# Antibody variants against a DUF7736 domain from Lactococcus lactis

An arginine in a short loop between helices was the most distinctive residue of the site on the target, a DUF7736 domain-containing protein from Lactococcus lactis. The starting antibody Fv surrounded it with light-chain loops, while the heavy chain covered the neighbouring helical surface. All structures and binding changes described here were computed by a model that assessed predicted interfaces, and none was measured.

Target sequence: MTKIANNKLITKRDLAILTAYTGYMFGEFLDFHEYSEELLGHRIFTNEYKNIELTKKLHKCSKQDFLELHEKLIQEAEK

Starting design: VH: QVQLQQSGAELSKPGASVKMSCKASGYTSTFPAMHWIKQRPGQGLEWIGYIHLRTGFTEYNQNFKDKATLTADKSSSTAYMELSSLTSEDSAVYYCARPVGRDRYWGQGTTLTVSS VL: DIQLTQSPSSLAVSAGDNVTMSCKSSQSLLDGYLGDEPLAWYQQKPGQSPKLLIYWYYPGNSGVPDRFTGSGSGTDFTLTISRVQVEDLAIYYCHQDGPPNTFGGGTKLEIK

In silico complex, binder last:
């Protein structure tokens, strides 16, 4: 029997990681934007998010955070 | 505490290459970007590029893409910059700098002198 | 690319004076959605690494005195130093951190 994950298992930052890695919005834009600038270490003008090159950069740079999130979720599901 | 420790001064000959380092401490998982900046004697600051310490992703100022190569060792949180085909124009202080939220931390600089 | 032009290139003042210096960008730094314009100001004392003084309107790293203030909008930005002290001898650079990052040419402040 899988342990019931409470709603706080997935954080605002976790949703931002999913958004950066997949390109699909999972949470609030401002949380995603904050994570993205933190991750890349430079300013992002918000109109740049329509640029595929930024999307590719976010995907590449967020990969390690995504893999760690995946591991966290697998471990919680197995409790 | 965030700290950046750069390698020591370099003296090189024209045409050679040099590799310098910048070690980050105070953990890099949340703020993985490392920037490099050039300052020639008596001159202003010039952005070279940045590297993502955990993935090795890089982006360069167009003026430096054939001059500088940025790499990183994830296990030691150390960034490296290699400068190739050195000329006297490469004589400068080179800084690494690290954005942490709104804060910006700079290394002490590595002085490179290229002499004939 | 965003170019930053600083003026004056140098100035000399007496301790206790108030000073201003200018940074102009070739493009607006305003994000129309967020309403922010994070232009940074750095201080570089002789023989030292640059130190972040101001990020937009916020003080940079800890220890920055209240007498340093940033102002401006769009393309025109100002650093103001109230009651200048001898230890304020430095070159001041403005900076924007969208890639490619760019710096202004600097304003050298001398204390008579």
């Amino acid at each position: 029997m899988t342990k019931i994950a409470n709603n706080k298992l997935i954080t605002k930052r976790d949703l931002a990681i999913l958004t950066a890695y997949t390109g699909y919005m999972f949470g609030e834009f401002l949380d995603f934007h904050e994570y993205s600038e933190e991750l890349l270490g430079h300013r992002i003008f918000t109109n740049e998010y329509k640029n595929i090159e930024l999307t590719k950069k976010l995907h590449k740079c967020s990969k390690q955070d995504f893999l760690e999130l995946h591991e966290k979720l697998i471990q919680e599901a197995e409790k | 505490q965030v700290q950046l420790q750069q390698s020591g001064a370099e003296l090189s000959k024209p045409g050679a290459s040099v590799k310098m380092s910048c070690k980050a401490s105070g953990y890099t998982s949340t703020f993985p970007a490392m920037h490099w900046i050039k300052q020639r004697p008596g001159q202003g600051l010039e952005w070279i590029g940045y590297i993502h310490l955990r993935t090795g992703f890089t982006e360069y100022n167009q003026n430096f893409k054939d001059k500088a190569t940025l790499t990183a060792d994830k296990s030691s949180s150390t960034a490296y910059m290699e400068l190739s085909s050195l000329t006297s124009e490469d004589s400068a202080v080179y800084y690494c700098a690290r954005p942490v939220g709104r804060d910006r931390y700079w290394g002490q600089g590595t002085t490179l002198t290229v002499s004939s | 690319d965003i170019q930053l032009t600083q003026s004056p290139s140098s100035l000399a003042v007496s301790a206790g004076d108030n000073v201003t210096m200018s940074c102009k960008s070739s493009q607006s730094l305003l994000d129309g959605y967020l309403g922010d314009e994070p232009l940074a100001w750095y201080q570089q004392k002789p023989g030292q690494s640059p130190k972040l003084l101001i990020y937009w309107y916020y003080p940079g790293n800890s220890g920055v005195p209240d007498r340093f203030t940033g102002s401006g909008s769009g393309t025109d930005f100002t650093l103001t130093i109230s009651r200048v002290q001898v230890e304020d001898l430095a070159i001041y650079y403005c900076h924007q951190d969208g890639p490619p990052n760019t710096f202004g040419g600097g304003t050298k402040l001398e204390i008579k």

Residues were numbered sequentially along each chain, without an antibody numbering scheme. The arginine was target Arg43, in the loop from Gly41 to Phe45. Each variant was made from, and compared with, the best design so far, called the incumbent.

## CDR-H1 and CDR-L1

Heavy-chain F31Q was predicted to bind more weakly than the starting design. In CDR-H1, Phe31 had rested against target Glu38, and glutamine kept that contact while adding a hydrogen bond. However, heavy-chain Pro32 no longer met target Leu39, and the salt bridge from heavy-chain Arg54 to target Glu68 was lost. An exposed hydrogen bond competes with water and may have been a poor exchange for the aromatic ring. The mutation was dropped.

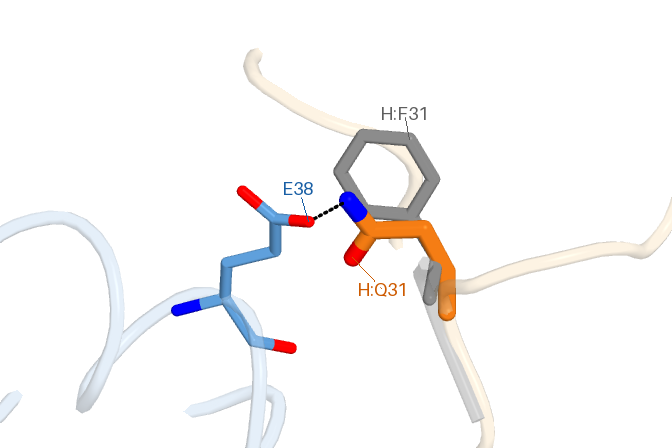
Heavy-chain F31Q is shown beside target Glu38, with the old side chain in gray, the new one in orange and target residues in blue. In every panel, a dashed line is a polar contact in that particular model; the text goes by what most predictions agree on, which may be fewer bonds.

Light-chain E37N left predicted affinity about the same. Glu37, in CDR-L1, had only grazed target Arg43, and asparagine made no consistent contact. The backbone hydrogen bond from light-chain Asp36 to Arg43 disappeared, as did the heavy-chain Arg54 bridge to target Glu68. The charge at this position appeared to contribute little, and the incumbent stayed.

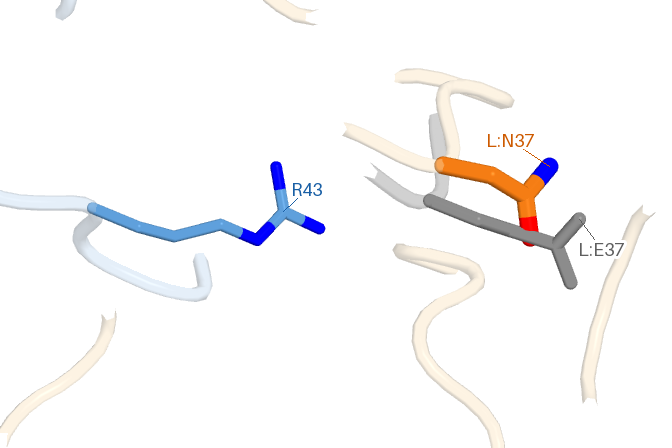
Light-chain E37N is shown with target Arg43.

Heavy-chain F31Q combined with light-chain P38Y was far less likely to bind, by the model, and was rejected. Gln31 touched target Glu38 without a hydrogen bond. In CDR-L1, Pro38 had lain against target Arg43, and tyrosine reached Phe45 as well. Heavy-chain Thr30 gained contact with target Arg13, but Pro32 left target Leu39, and light-chain Leu29 and Asp36 lost their backbone hydrogen bonds to Arg43. Because F31Q alone had cost less, the tyrosine probably added to the penalty, perhaps by reshaping a loop that proline had constrained.

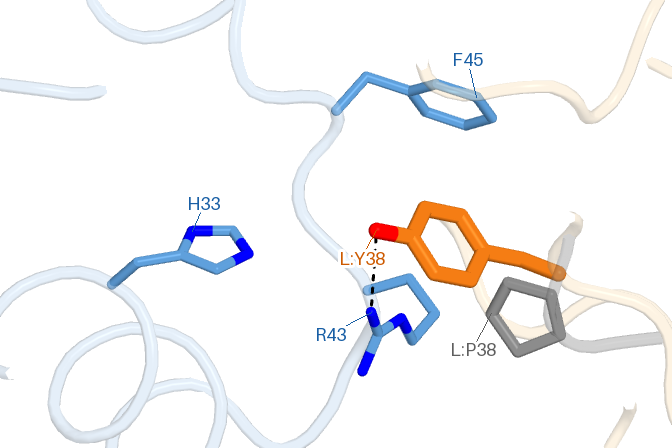
Light-chain P38Y is shown with target His33, Arg43 and Phe45.

## The light chain around Arg43 and Thr46

Predicted affinity was much lower with heavy-chain S29D and light-chain D31N, and the pair was discarded. The model could not place this variant on the target with confidence. Ser29, in CDR-H1, had made no lasting contact, whereas Asp31, in CDR-L1, had sat against target Thr46 and hydrogen-bonded to its side chain and backbone. Replacing the carboxylate with a neutral amide may have disrupted those bonds, although the new heavy-chain charge could also have been responsible.

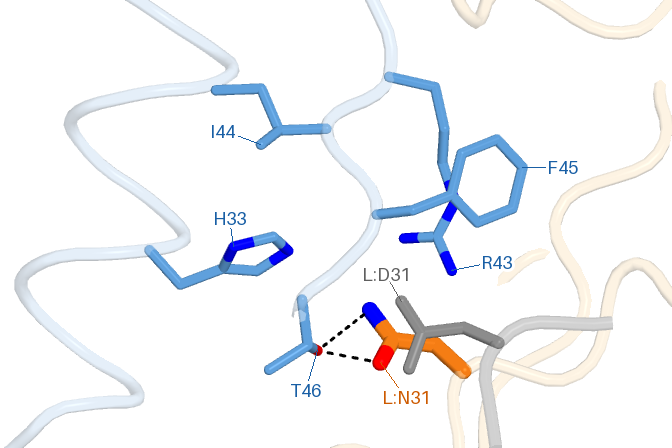
Light-chain D31N is shown with target His33 and the stretch from Arg43 to Thr46.

Light-chain Y33V was expected neither to enhance nor to reduce affinity appreciably. Tyr33, in CDR-L1, had covered target Phe29 and Thr46, while the smaller valine reached only Thr46. The heavy-chain Arg54 bridge to target Glu68 was also absent. The aromatic contact with Phe29 therefore seemed dispensable, but removing it brought no advantage and tyrosine was retained.

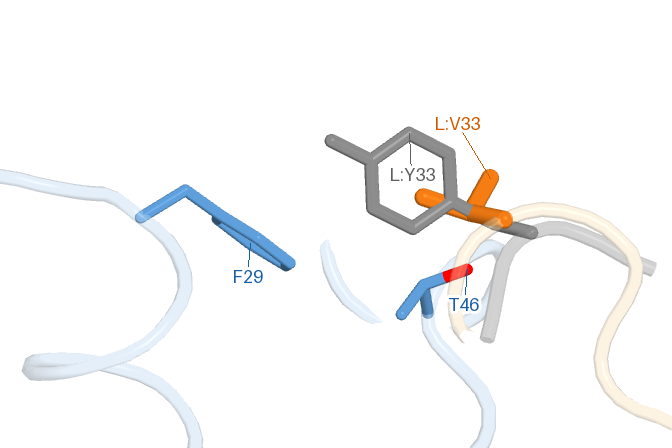
Light-chain Y33V is shown with target Phe29 and Thr46.

The light-chain pair D36E and E37N lowered predicted affinity and was not adopted. Glu36 preserved the salt bridge that Asp36 had made with target Arg43, but not the backbone hydrogen bond, and Asn37 again lost touch with the target. Heavy-chain Tyr50 gained contact with target Leu40, while heavy-chain Phe57 left target Lys60. Since E37N alone had been neutral, the longer acid was the likelier cause. The missing hydrogen bond was not a sufficient explanation, because E37N alone had removed it too.

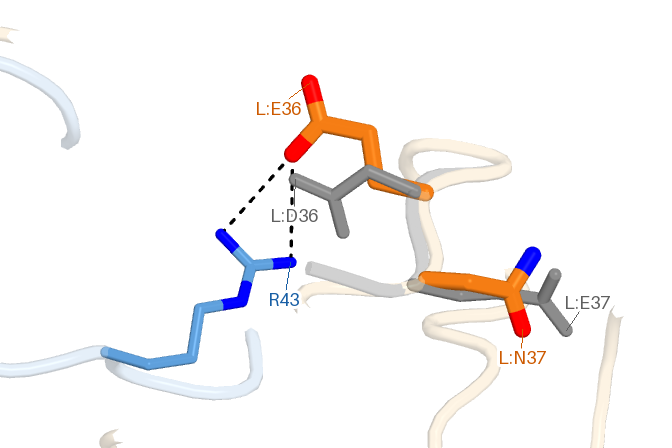
Light-chain D36E and E37N are shown with target Arg43.

With light-chain L29W and G98P, the Fv was predicted to bind much more weakly, so the incumbent stood. In CDR-L1, Trp29 lay against target Phe45 but lacked the backbone hydrogen bond that Leu29 had made to Arg43. In CDR-L3, Pro98 pressed on Arg43 and Phe45, where glycine had only brushed Arg43. Light-chain Leu34 lost target His33, and heavy-chain Pro32 and Arg54 lost target Leu39 and Glu68, respectively. Added bulk or backbone rigidity may have shifted the fit, but the two mutations were not separated.

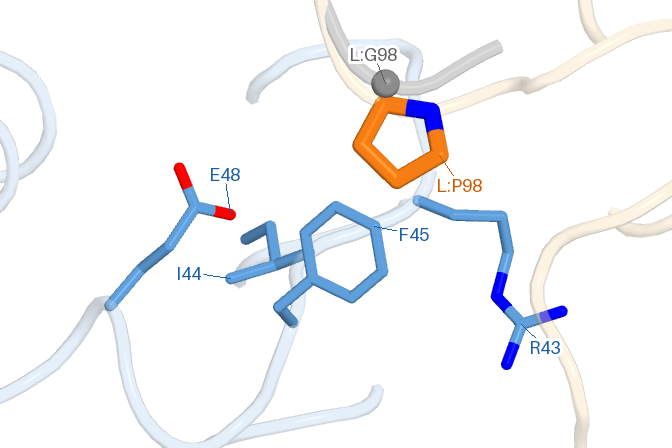
Light-chain G98P is shown with target Arg43, Ile44, Phe45 and Glu48.

## CDR-H3 beside Gly41

Heavy-chain R104Y was expected to reduce affinity and was set aside. Arg104 had made no persistent target contact, and tyrosine only skimmed target Gly41. Light-chain Asp97 gained contact with target His42 and a hydrogen bond to the Arg43 backbone, but light-chain Asp36 lost its backbone bond to Arg43. Heavy-chain Phe57 also left target Lys60 and Cys61. These distant changes suggested an indirect effect on how the Fv was seated.

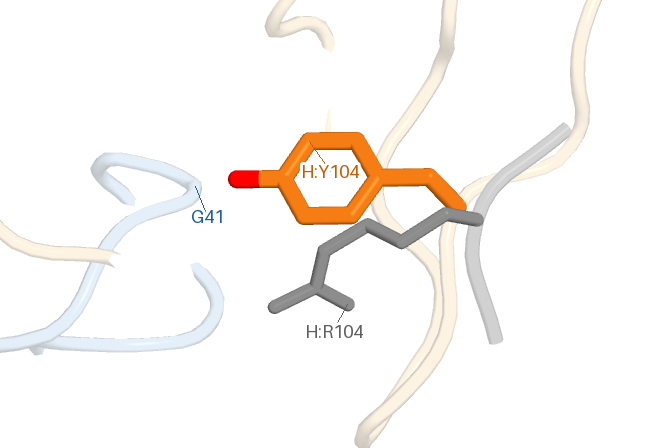
Heavy-chain R104Y is shown with target Gly41.

By the model, heavy-chain V100I was less likely to bind, and valine was kept. Isoleucine reached target Gly41 and His42, whereas valine had made no stable contact. In exchange, heavy-chain Pro99 lost Gly41, heavy-chain Pro32 lost target Leu39, and light-chain Asp36 lost its backbone bond to target Arg43. The extra methyl group apparently displaced an existing fit against the loop.

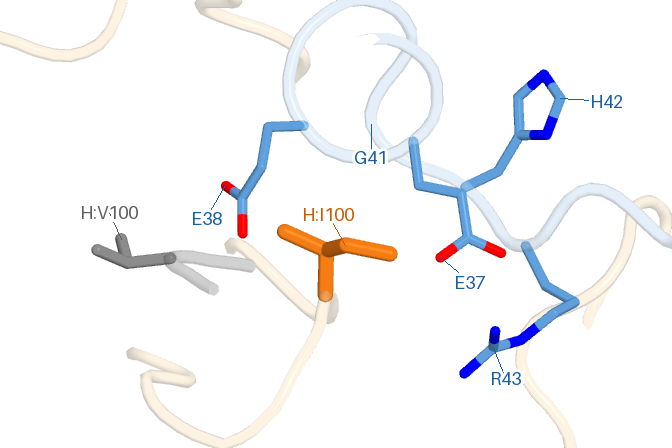
Heavy-chain V100I is shown with target Glu38, Gly41, His42 and Arg43, with the old binder laid onto the new pose.

## Contacts at target His33 and His42

Light-chain D31Q with L34S gave much lower predicted affinity and was rejected. No reliable binding arrangement emerged. In the incumbent, Asp31 had hydrogen-bonded to target Thr46, and Leu34 had rested on target His33 and Thr46. Glutamine was longer and uncharged, while serine offered little nonpolar surface. Both variants lacking light-chain Asp31 had thus lost a well-defined complex, which implicated that residue, although each carried another mutation.

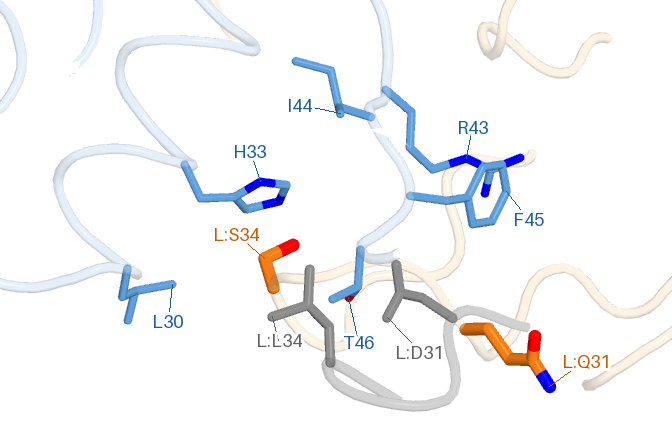
Light-chain D31Q and L34S are shown with target Leu30, His33, Arg43 and Thr46.

Heavy-chain F31L and Y50T together were predicted to weaken binding and were not carried forward. Leu31 lost the phenylalanine's contact with target Glu38. In CDR-H2, Thr50 gave up the tyrosine's contact with target His42 and only grazed Leu40 and Gly41. Light-chain Asp31 gained a salt bridge to target Arg43, but light-chain Leu29 lost its backbone bond there, and heavy-chain His52 and Arg54 left target Cys61 and Gln64, respectively. The smaller side chains probably left gaps, though neither mutation could be blamed alone.

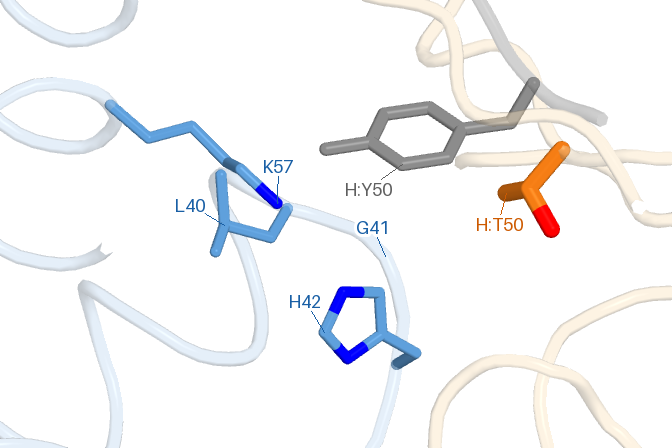
Heavy-chain Y50T is shown with target Leu40, Gly41, His42 and Lys57.

Light-chain P99V was predicted to bind more tightly and became the incumbent. At this CDR-L3 position, both proline and valine lay against target His42. Heavy-chain Glu59, already salt-bridged to target Lys57, now also packed against it. Valine may have relaxed the backbone while preserving a compact nonpolar contact, but the small change in contacts did not establish the cause.

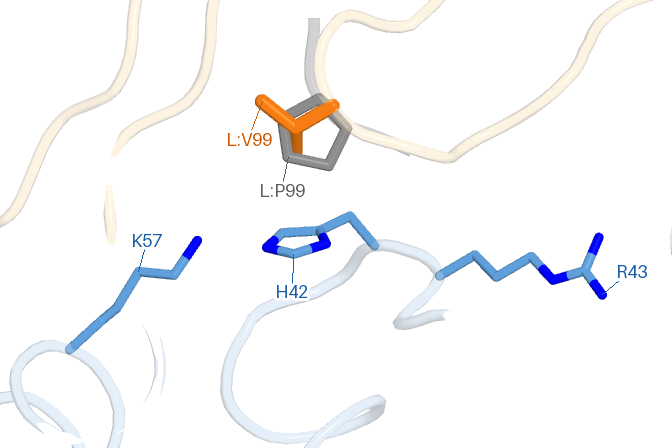
Light-chain P99V is shown with target His42, Arg43 and Lys57.

## CDR-H2 and the helical surfaces

Adding heavy-chain F57L and D103T raised predicted affinity, and both joined P99V in the incumbent. In CDR-H2, Phe57 had spanned target Lys57, Lys60 and Cys61. Leucine kept Lys57 and Cys61, and neighbouring heavy-chain Thr55 took over Lys60. Heavy-chain His52 lost its packing against target Leu39, and Arg54 its bridge to target Glu68. Neither Asp103 nor Thr103, in CDR-H3, contacted the target consistently. Leucine may have fitted the helix better, or removing the charge may have helped indirectly, and no variant distinguished these possibilities.

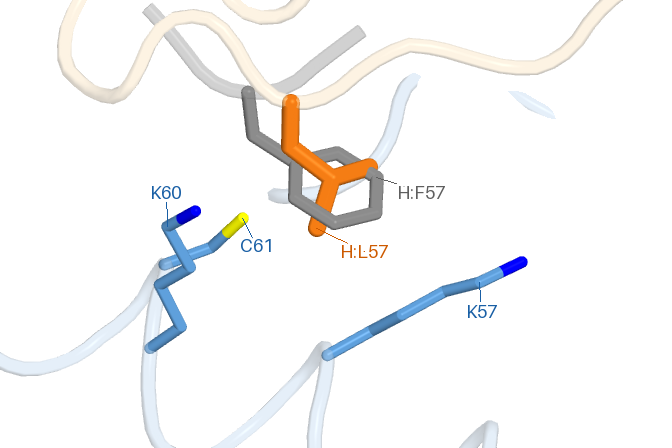
Heavy-chain F57L is shown with target Lys57, Lys60 and Cys61.

Heavy-chain A33S made no clear difference to predicted affinity, so alanine remained. This CDR-H1 residue had sat against target Gly41, whereas serine hydrogen-bonded to the backbone of target Leu40. The new bond may simply have offset the cost of taking a hydroxyl group out of water.

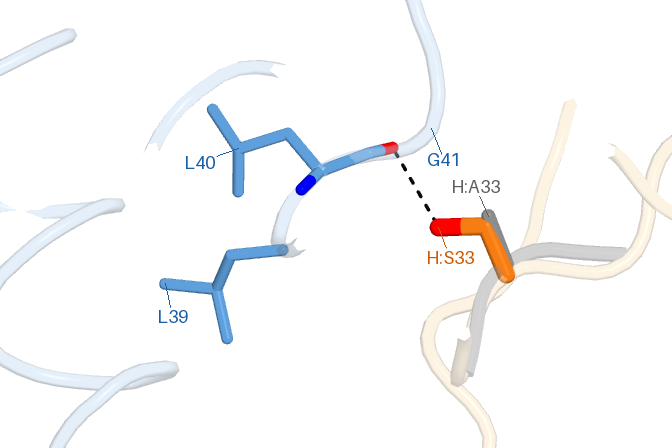
Heavy-chain A33S is shown with target Leu39, Leu40 and Gly41.

Light-chain Y33V, repeated on the updated incumbent, was predicted to bind about as tightly and was not kept. Valine again held target Thr46 and gave up Phe29, supporting the inference that this aromatic contact mattered little.

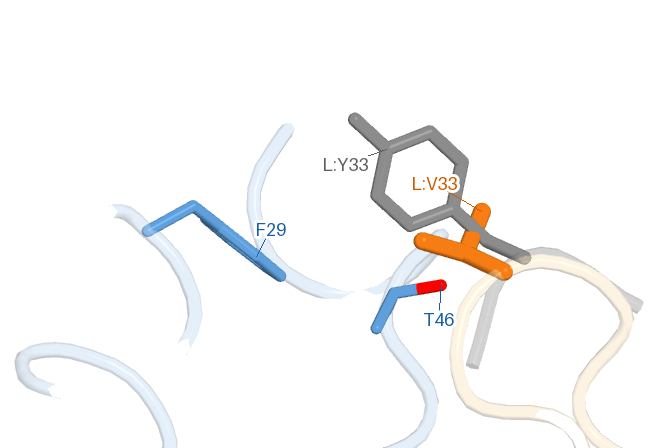
Light-chain Y33V is shown again with target Phe29 and Thr46.

## What the predictions favored

The best design carried light-chain P99V and heavy-chain F57L and D103T. It was predicted to bind much more tightly than the starting design, with a confidently modelled interface.

Final design: VH: QVQLQQSGAELSKPGASVKMSCKASGYTSTFPAMHWIKQRPGQGLEWIGYIHLRTGLTEYNQNFKDKATLTADKSSSTAYMELSSLTSEDSAVYYCARPVGRTRYWGQGTTLTVSS VL: DIQLTQSPSSLAVSAGDNVTMSCKSSQSLLDGYLGDEPLAWYQQKPGQSPKLLIYWYYPGNSGVPDRFTGSGSGTDFTLTISRVQVEDLAIYYCHQDGVPNTFGGGTKLEIK

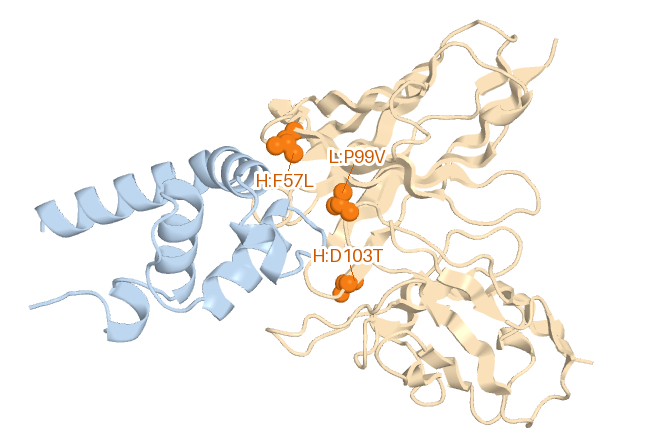
The final complex is shown with the target in pale blue, the binder in pale orange and the side chains that differ from the start as orange spheres.

The predictions favored a close fit around the target loop. Target Arg43 was held by light-chain Asp36, Pro38 and the backbones of Leu29 and Asp97. Target Thr46 appeared to suit a short acid at light-chain 31, beside nonpolar Leu34. Target His42 took aromatic heavy-chain Tyr50 and compact light-chain Val99, while target Gly41 met heavy-chain Ala33, His35 and Pro99.

On the helices, the favored design placed heavy-chain Phe31 against target Glu38 and aliphatic heavy-chain Leu57 against target Lys57 and Cys61. Heavy-chain Glu59 and Arg54 supplied opposite charges for target Lys57 and Asp65, respectively. Light-chain positions 33 and 37 were tolerant, and the bridge to target Glu68 appeared dispensable. The predictions argued against adding bulk beside the target loop, replacing heavy-chain Phe31, or altering light-chain Asp31 and Asp36, although the evidence for those aspartates came only from paired mutations.